The binder covered a surface of the target made up of one face of a helix, a neighbouring strand and the loop that follows it. The target was a bacterial short chain dehydrogenase-like proteobacteria domain-containing protein, and the binder was a nanobody. All structures and binding effects described here were computed, and none was measured.

Target sequence: MAQAVLRVDSLPASAVEAANTFHTEYLPQAVDLLEGDADNLVIVMPAAFYDHADWRRALARDLARAHTPIRVNVIGSDDPDAVTAALAYCDKARGVTGHYLPLNSLGAGDPLASSG

Starting nanobody: DVQLVESGGGLVQAGGSLRLSCAASGFTISKYFMYWGRQAPGKGREWVSGILLDDDDTAYASSVKGRFTISRDNAKNTLYLQMNNLKPEDTALYYCARLELDGDGYINLYWGQGTQVTVSS

The two are predicted to dock like this:
Amino acid sequence: MAQAVLRVDSLPASAVEAANTFHTEYLPQAVDLLEGDADNLVIVMPAAFYDHADWRRALARDLARAHTPIRVNVIGSDDPDAVTAALAYCDKARGVTGHYLPLNSLGAGDPLASSG
Amino acid sequence: DVQLVESGGGLVQAGGSLRLSCAASGFTISKYFMYWGRQAPGKGREWVSGILLDDDDTAYASSVKGRFTISRDNAKNTLYLQMNNLKPEDTALYYCARLELDGDGYINLYWGQGTQVTVSS
Repeated sequence: MAQAVLRVDSLPASAVEAANTFHTEYLPQAVDLLEGDADNLVIVMPAAFYDHADWRRALARDLARAHTPIRVNVIGSDDPDAVTAALAYCDKARGVTGHYLPLNSLGAGDPLASSG
Repeated sequence: DVQLVESGGGLVQAGGSLRLSCAASGFTISKYFMYWGRQAPGKGREWVSGILLDDDDTAYASSVKGRFTISRDNAKNTLYLQMNNLKPEDTALYYCARLELDGDGYINLYWGQGTQVTVSS
């Protein structure tokens, strides 16, 4: 069993339109992955303002409930290093499902902040 | 405050070994998911290995599995990466990082400055 990853390239800035776009253009792909042999799915979305949190969290929770015991989480970030680390975390953290996980990069050693 | 300071990099011949250290201060490493990443010149960043906080469960990228070993010494608050059978494609800036899931549901990442590993053929 392996982790499946669905990457969302872009979404409209409006939360309502972004939710509509996801459900129209990406949801069938998510369901196809969940009907395969993965033990968890992570949907990777671009970073968004807080007004997207409700629909992203609902999506993660609804998909996780509908496809138990497959774990489903949504990650929000434009930082590929942060996404890679979060994917590894989700793959190993067996109790983490149904979450929307926005990512922050903090601290003195942030390679993105220091290298431009 | 939070600091991560990597050391132990250098020049090594292919087939050789190095042990990287990441000295942490401002927090207790056993309470976080800690990991190593690397960035080769002109390439994207690659996640290398991580260690889960609760039961020392470890994970490795397929490119390093069987050659690299992540570990930690909680008494010294230090993360390690033992790198054996090094290959030229392992040449990169290696950095350690801390992953925190905070009480508001955010994943917060904090990275060190890195230590250079160069593997000559």

Residues are numbered sequentially along each chain, not by an antibody scheme. In the starting model, the binder's CDR3 ran alongside the strand and loop, making backbone hydrogen bonds with target Pro102, Asn104 and Leu106. Side chains from all three CDRs and the framework covered the target helix from Asp81 to Lys92. Each design was made from the template, meaning the best design up to that point, and compared with it.

## Design 1: Tyr106Phe and Leu109Tyr

In CDR3, binder Tyr106 rested on target Pro102, while binder Leu109 touched target Ala82 and Ala85 and paired its backbone with Asn104 and Leu106. With both substitutions, the binder was predicted to bind less strongly. No reliable pose emerged to show which change was responsible.

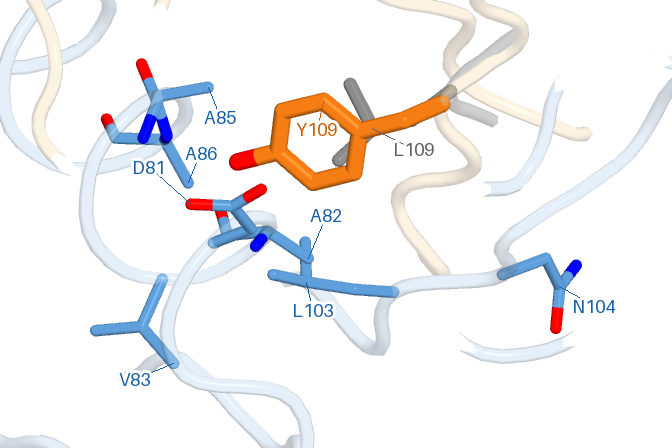
Leu109Tyr overlaid on the template pose, with the old side chain gray, the new one orange and target residues, including Ala82, Ala85 and Leu103, blue. Each close-up shows one of several predicted models, with close polar atoms joined by dashes; the discussion ignores those that don't recur across predictions.

## Design 2: Leu99Val and Ile107Pro

Both CDR3 residues lay against target Tyr89. Binder Ile107 also touched target Leu101 and Leu103 and made backbone hydrogen bonds with Pro102 and Asn104. Owing to this pair, the modelled complex weakened. Its geometry was uncertain, but proline lacks an amide hydrogen and may have disrupted the strand pairing.

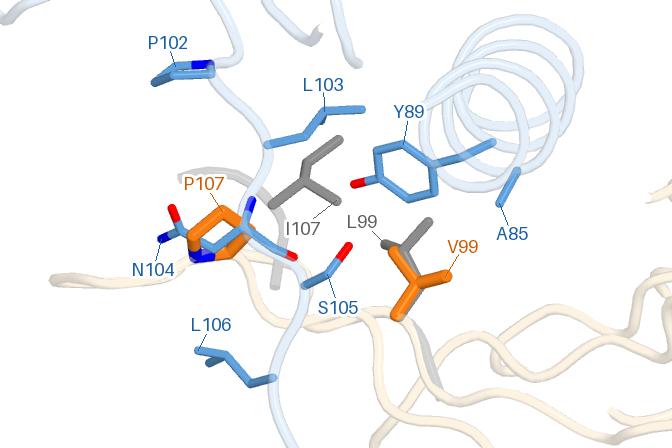
Ile107Pro and Leu99Val overlaid on the template pose near target Tyr89, Pro102 and Asn104.

## Design 3: Leu99Phe and Gly105Val

Binder Leu99 sat against target Tyr89, and binder Gly105, further along CDR3, only grazed target Tyr100, Leu101 and Pro102. For this variant, predicted binding deteriorated. Either larger side chain could have crowded the interface, though there was no dependable pose to check this against.

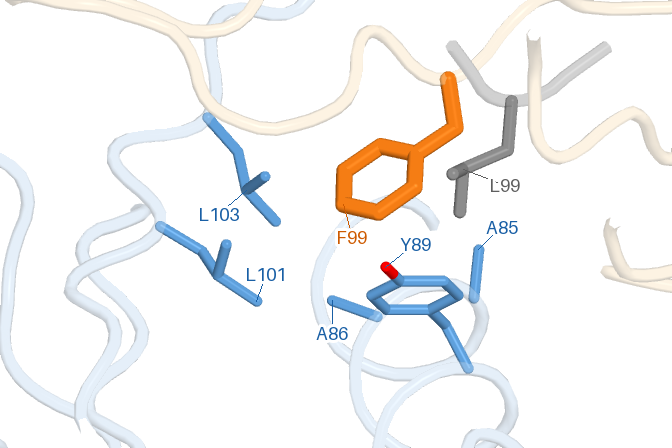
Leu99Phe beside target Ala85, Tyr89 and Leu103.

## Design 4: Asn108Gln

Binder Asn108, in CDR3, formed a hydrogen bond with target Asn104. Between Asn108Gln and the template, the computed advantage went to the template. The variant could not be placed with confidence. Since glutamine keeps the amide and adds a methylene, the shorter reach of asparagine probably suited this site.

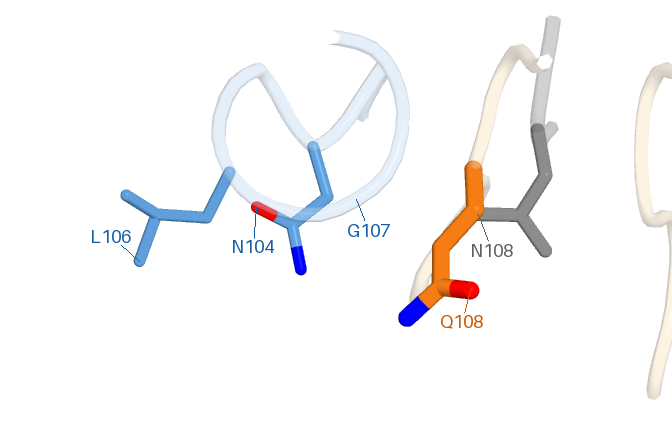
Asn108Gln near target Asn104, Leu106 and Gly107.

## Design 5: Leu99Asn and Tyr106Trp

Binder Leu99 and Tyr106 leaned on target Tyr89 and Pro102, respectively. Evaluated together, the substitutions gave a looser predicted binder than the template, with no well-defined pose. A polar amide may have been a poor partner for the target's tyrosine ring, but the bulkier tryptophan could also have contributed.

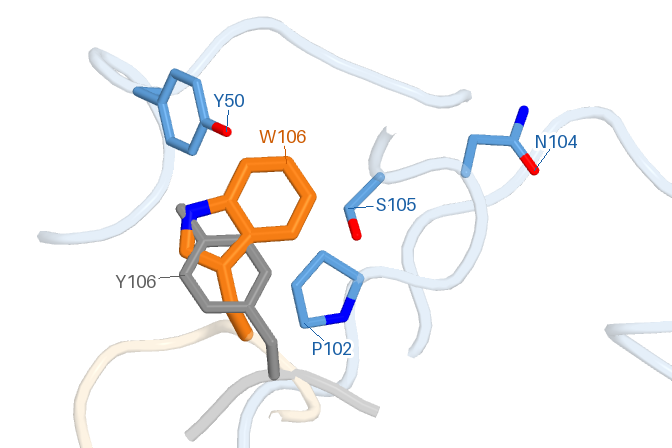
Tyr106Trp near target Tyr50, Pro102 and Asn104.

## Design 6: Tyr106Glu and Ile107Thr

Binder Tyr106 covered target Pro102, and binder Ile107 sat among target Tyr89, Leu101 and Leu103. Edited at both positions, the binder was expected to bind less strongly. The new contacts were unresolved. Both substitutions put smaller, more polar groups against a largely nonpolar surface, a plausible cost.

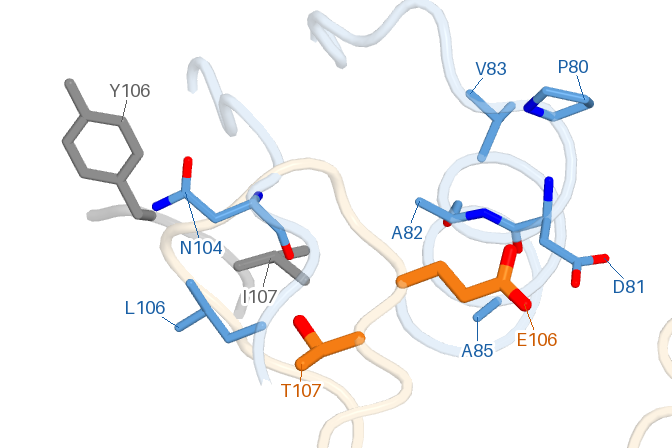
Ile107Thr and Tyr106Glu overlaid on the template pose, with target Ala82, Ala85, Asn104 and Leu106.

## Design 7: Phe33Ile and Tyr110Asn

Binder Phe33, in CDR1, met target Tyr89, while binder Tyr110, in CDR3, lay along the target loop from Leu106 to Ala108. These substitutions weakened the predicted complex and left its arrangement uncertain. Losing either aromatic ring may have removed useful packing.

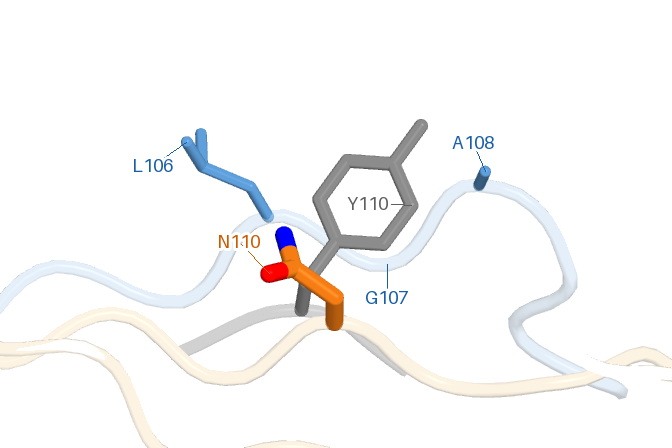
Tyr110Asn beside target Leu106, Gly107 and Ala108.

## Design 8: Thr58Arg

Binder Thr58, in CDR2, made only glancing contact with target Lys92. For the Thr58Arg variant, predicted binding stayed about the same, and the starting design remained the template. Arginine likewise only brushed the lysine. Binder Phe33 gained contact with target Ala88, and binder Ala59 lost contact with target Lys92. Position 58 was probably too peripheral to matter much.

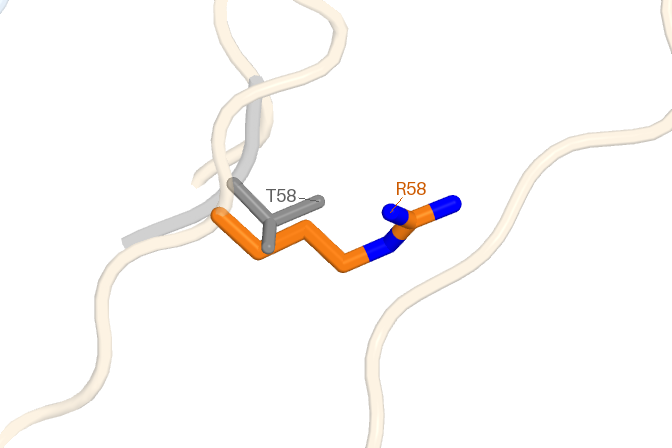
Thr58Arg, with no target residue close enough to be drawn.

## Design 9: Leu52Gln and Tyr110Phe

Binder Leu52, in CDR2, rested against target Lys92, and binder Tyr110 covered target Leu106, Gly107 and Ala108. This pair yielded a tighter predicted binder and was carried forward as the new template.

Binder Gln52 kept the lysine contact and added a hydrogen bond to the backbone of target Tyr89. Binder Phe110 retained target Leu106 and Gly107. The shifts at binder Phe33 and Ala59 seen in design 8 recurred, making them an unlikely explanation. The new hydrogen bond may have helped, but neither substitution was tested alone.

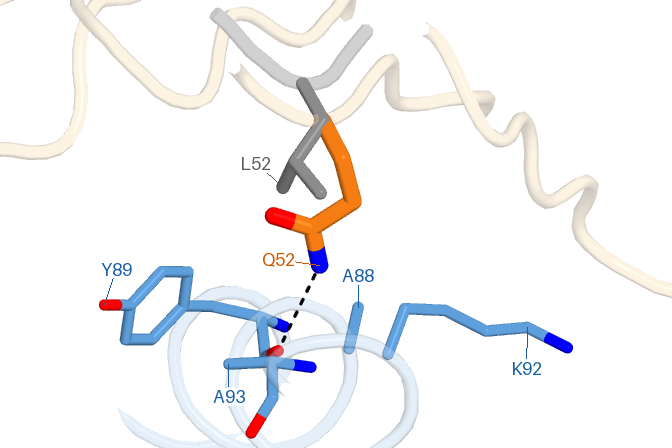
Leu52Gln near target Ala88, Tyr89 and Lys92.

## Design 10: Leu109Trp

Binder Leu109 now touched target Ala82 and still paired its backbone with Asn104 and Leu106. Tryptophan was evaluated alone, and the result was a far looser predicted binder than the template. No trustworthy pose was obtained. The indole was probably too large for the space between helix and strand.

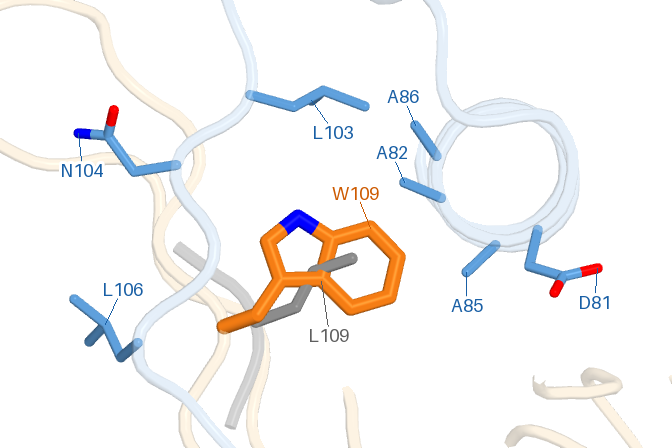
Leu109Trp among target Ala82, Ala85, Leu103 and Asn104.

## Design 11: Gly105Asn

Binder Gly105 skimmed target Tyr100, Leu101 and Pro102. With asparagine there, the binder was predicted to bind more strongly, and it became the template.

Asparagine itself made only faint contact with those residues and target Arg57. Nearby, however, binder Leu101 reached the target's own Leu101, and binder Asp104 formed a hydrogen bond with target His99. Replacing a flexible glycine may have settled CDR3 against the strand.

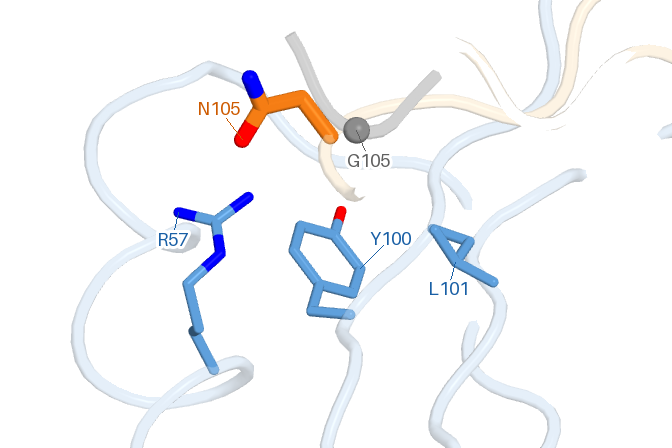
Gly105Asn near target Arg57, Tyr100 and Leu101.

## Design 12: Leu109Tyr and Phe110Tyr

Binder Leu109 touched target Ala82 and bonded to the backbone of Asn104 and Leu106, while binder Phe110 lay on target Leu106 and Gly107. Owing to the two tyrosines, the modelled complex weakened greatly.

Binder Tyr109 touched target Ala82 and Ser105 and hydrogen-bonded to Asp79, but its backbone pairing was gone. Binder Tyr110 had no lasting target contact. The hydroxyl at 109 may have drawn this segment out of place, although the substitutions were not separated.

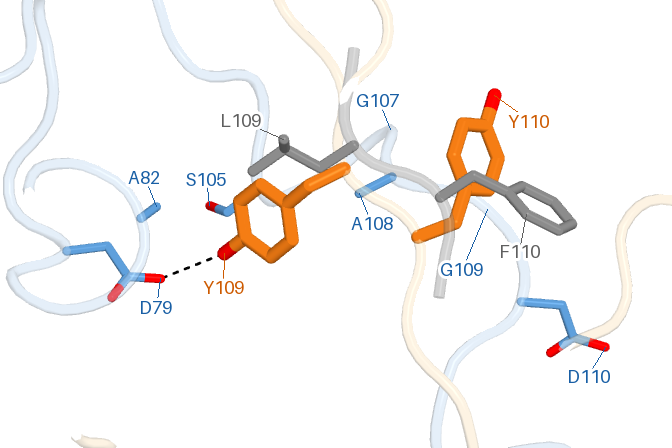
Leu109Tyr and Phe110Tyr near target Asp79, Ala82, Ser105 and Gly107.

## Design 13: Gly103Asp and Leu109Phe

Binder Gly103, in CDR3, had no consistent target contact. Binder Leu109 touched target Ala82 and paired with the backbone of Asn104 and Leu106. For this variant, predicted binding improved greatly, and both substitutions entered the template.

Binder Phe109 gave up the backbone pairing but nestled among target Ala82, Ala85, Leu103 and Ser105, while binder Asp103 found no steady partner. Elsewhere, binder Asp55 formed a salt bridge with target Arg94, binder Leu101 reached target Tyr89, and binder Asn105 settled on target Leu101. Binder Asp104 lost its bond to target His99, and binder Phe110 left target Gly107. A phenyl ring plausibly filled the nonpolar space without tryptophan's bulk or tyrosine's hydroxyl, but the aspartate may also have helped by shaping the loop.

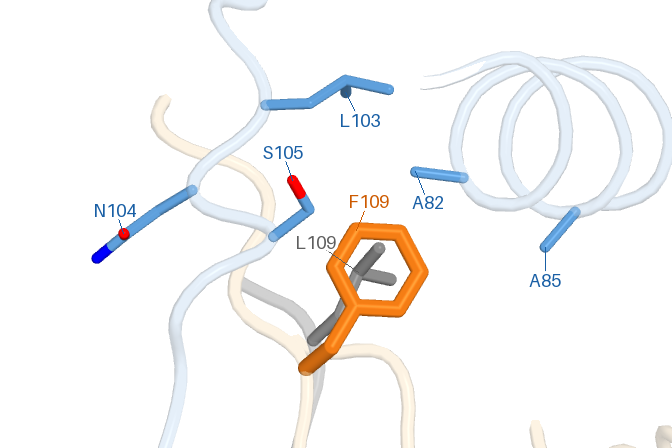
Leu109Phe among target Ala82, Ala85, Leu103 and Ser105.

## Design 14: Phe109Pro and Phe110Ile

Binder Phe109 spanned the target's helix and strand, and binder Phe110 now rested on target Ala108. Against this variant, the template held a large predicted advantage. The variant had no reliable pose. Removing both rings probably cost packing, and proline may have distorted the backbone.

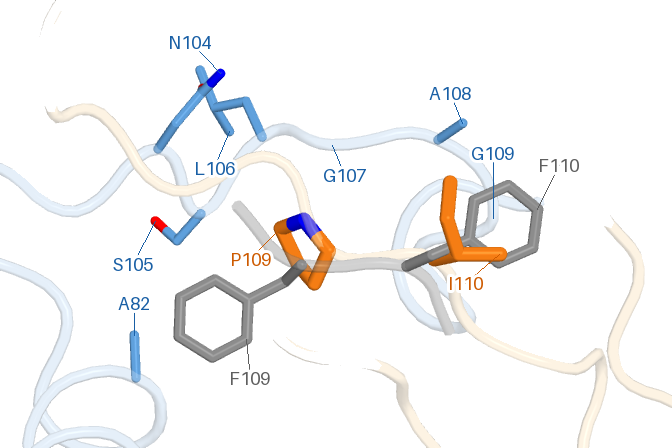
Phe109Pro and Phe110Ile overlaid on the template pose near target Ala82, Ser105 and Ala108.

## Design 15: Phe33Leu and Phe110Leu

Binder Phe33 lay against target Ala88 and Tyr89, and binder Phe110 against target Ala108. With two leucines, the result was a far looser predicted binder that could not be positioned reliably. Leucine is also hydrophobic, so ring size or flatness probably mattered at one or both sites.

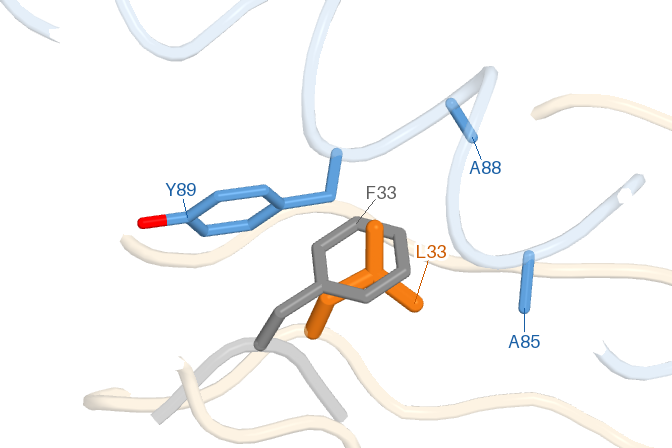
Phe33Leu beside target Ala85, Ala88 and Tyr89.

## Design 16: Asn105Gly and Tyr106Glu

Binder Asn105 touched target His99 and Leu101, and binder Tyr106 covered target Pro102. With both replaced, the binder was predicted to bind much less strongly.

Binder Gly105 only grazed the strand, and binder Leu101 lost target Tyr89. Yet binder Glu106 kept target Pro102 and hydrogen-bonded to Asn104, binder Asn108 reached target Leu106, and the backbone pairing at binder position 109 returned. These mixed changes did not explain so large a loss, though design 11 suggested that restoring glycine contributed.

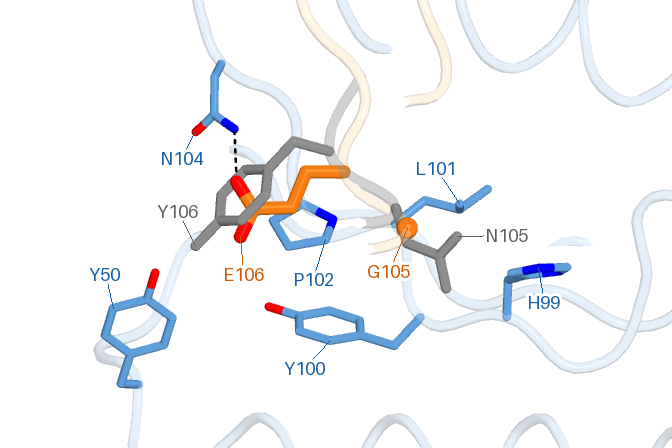
Asn105Gly and Tyr106Glu along target His99, Leu101, Pro102 and Asn104.

## Design 17: Phe33Asp

Binder Phe33 covered Ala88 and Tyr89 on the target helix. Owing to this single substitution, the computed complex weakened greatly.

Aspartate scarcely reached target Tyr89. Binder Gln52 and Arg45 lost their hydrogen bonds to the target backbone, and binder Trp47 left target Ala88. New contacts from binder Tyr35 and Trp47 to target Asp81, and a salt bridge from binder Asp57 to target Lys92, did not compensate. A short, charged side chain was probably ill suited to this nonpolar patch.

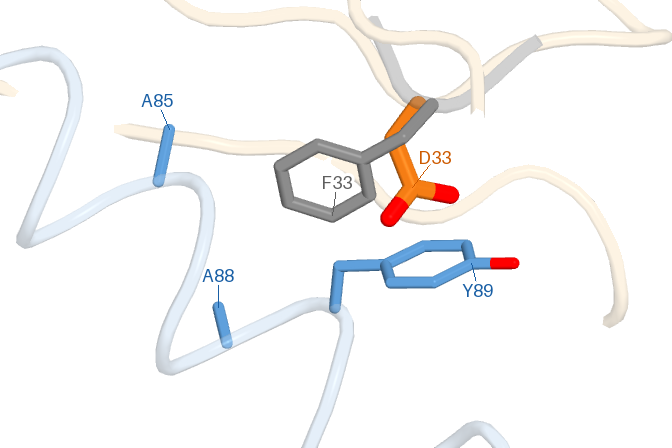
Phe33Asp beside target Ala85, Ala88 and Tyr89.

## Design 18: Phe33Trp and Gln52Trp

Binder Phe33 touched target Ala88 and Tyr89, while binder Gln52 touched target Lys92 and bonded to the Tyr89 backbone. For the double tryptophan variant, predicted binding deteriorated sharply.

Binder Trp33 met target Tyr89, Lys92 and Ala93, and binder Trp52 met target Ala88 and Lys92 without the hydrogen bond. Some contacts appeared, including a salt bridge from binder Asp57 to target Lys92, but the bridges from binder Arg45 to target Asp81 and binder Asp55 to target Arg94 broke. Two bulky neighbours may have shifted the binder on the helix.

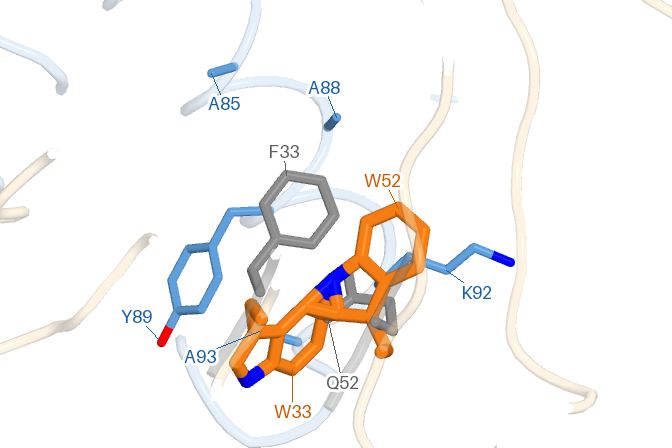
Gln52Trp and Phe33Trp near target Ala88, Tyr89, Lys92 and Ala93.

## Design 19: Tyr35Thr and Asp55Pro

Binder Tyr35, in CDR1, rested on target Ala85, and binder Asp55, in CDR2, formed a salt bridge with target Arg94. The computed comparison strongly favored the template, and the variant's pose was uncertain. Threonine may have been too short to reach the helix, and proline removed the charge needed for the bridge. Either could account for the loss.

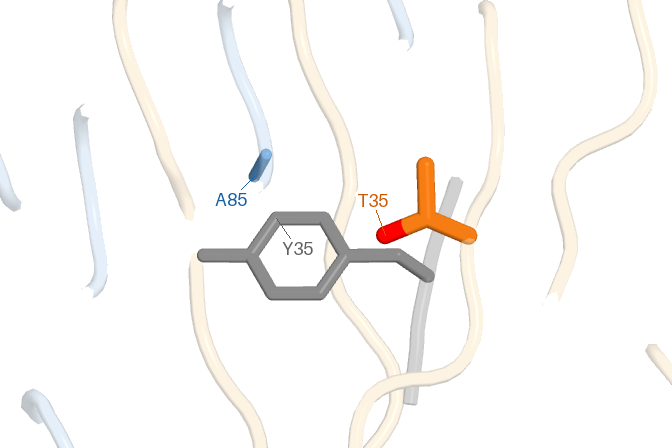
Tyr35Thr beside target Ala85.

## The best design

Design 13 ranked highest, with predicted binding far better than that of the start and a confidently modelled interface. It carried Leu52Gln, Gly103Asp, Gly105Asn, Leu109Phe and Tyr110Phe.

Final nanobody: DVQLVESGGGLVQAGGSLRLSCAASGFTISKYFMYWGRQAPGKGREWVSGIQLDDDDTAYASSVKGRFTISRDNAKNTLYLQMNNLKPEDTALYYCARLELDDDNYINFFWGQGTQVTVSS

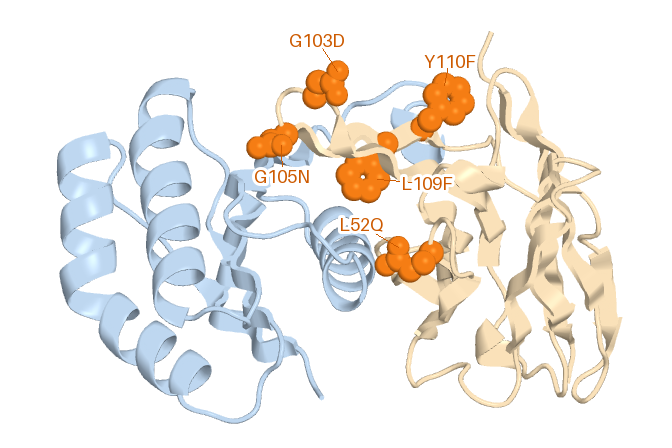
The whole final complex, with the target pale blue, the binder pale orange and side chains that differ from the start as orange spheres.

## What this target wants from a binder

On the target helix, the predictions favored hydrophobic cover of Ala85, Ala88 and Tyr89 by binder Phe33, Tyr35, Trp47 and Leu99. Polar contacts bordered this patch: binder Gln52 bonded to the helix backbone, binder Asp55 paired with target Arg94, and binder Arg45 with target Asp79, Asp81 and Asp110.

Along the target strand and loop, they favored a CDR3 with asparagine at 105 and 108, each supported by a single substitution, and a hydrophobic Ile107 able to pair its backbone. The best design also had aromatic rings at binder positions 106, 109 and 110, with phenylalanine at 109 bridging helix and strand, although those preferences rested on paired substitutions. Framework Trp111 extended the interface to target Pro111.

The predictions argued most directly against aspartate at binder position 33, glycine at 105, glutamine at 108 and tryptophan at 109. Paired substitutions also cautioned against proline at contact positions, tyrosine at 109, tryptophans at both 33 and 52, and smaller replacements for the interface rings. Overall, the models favored nonpolar side chains of fitting size, and extra hydrogen bonds or salt bridges did not by themselves bring stronger predicted binding.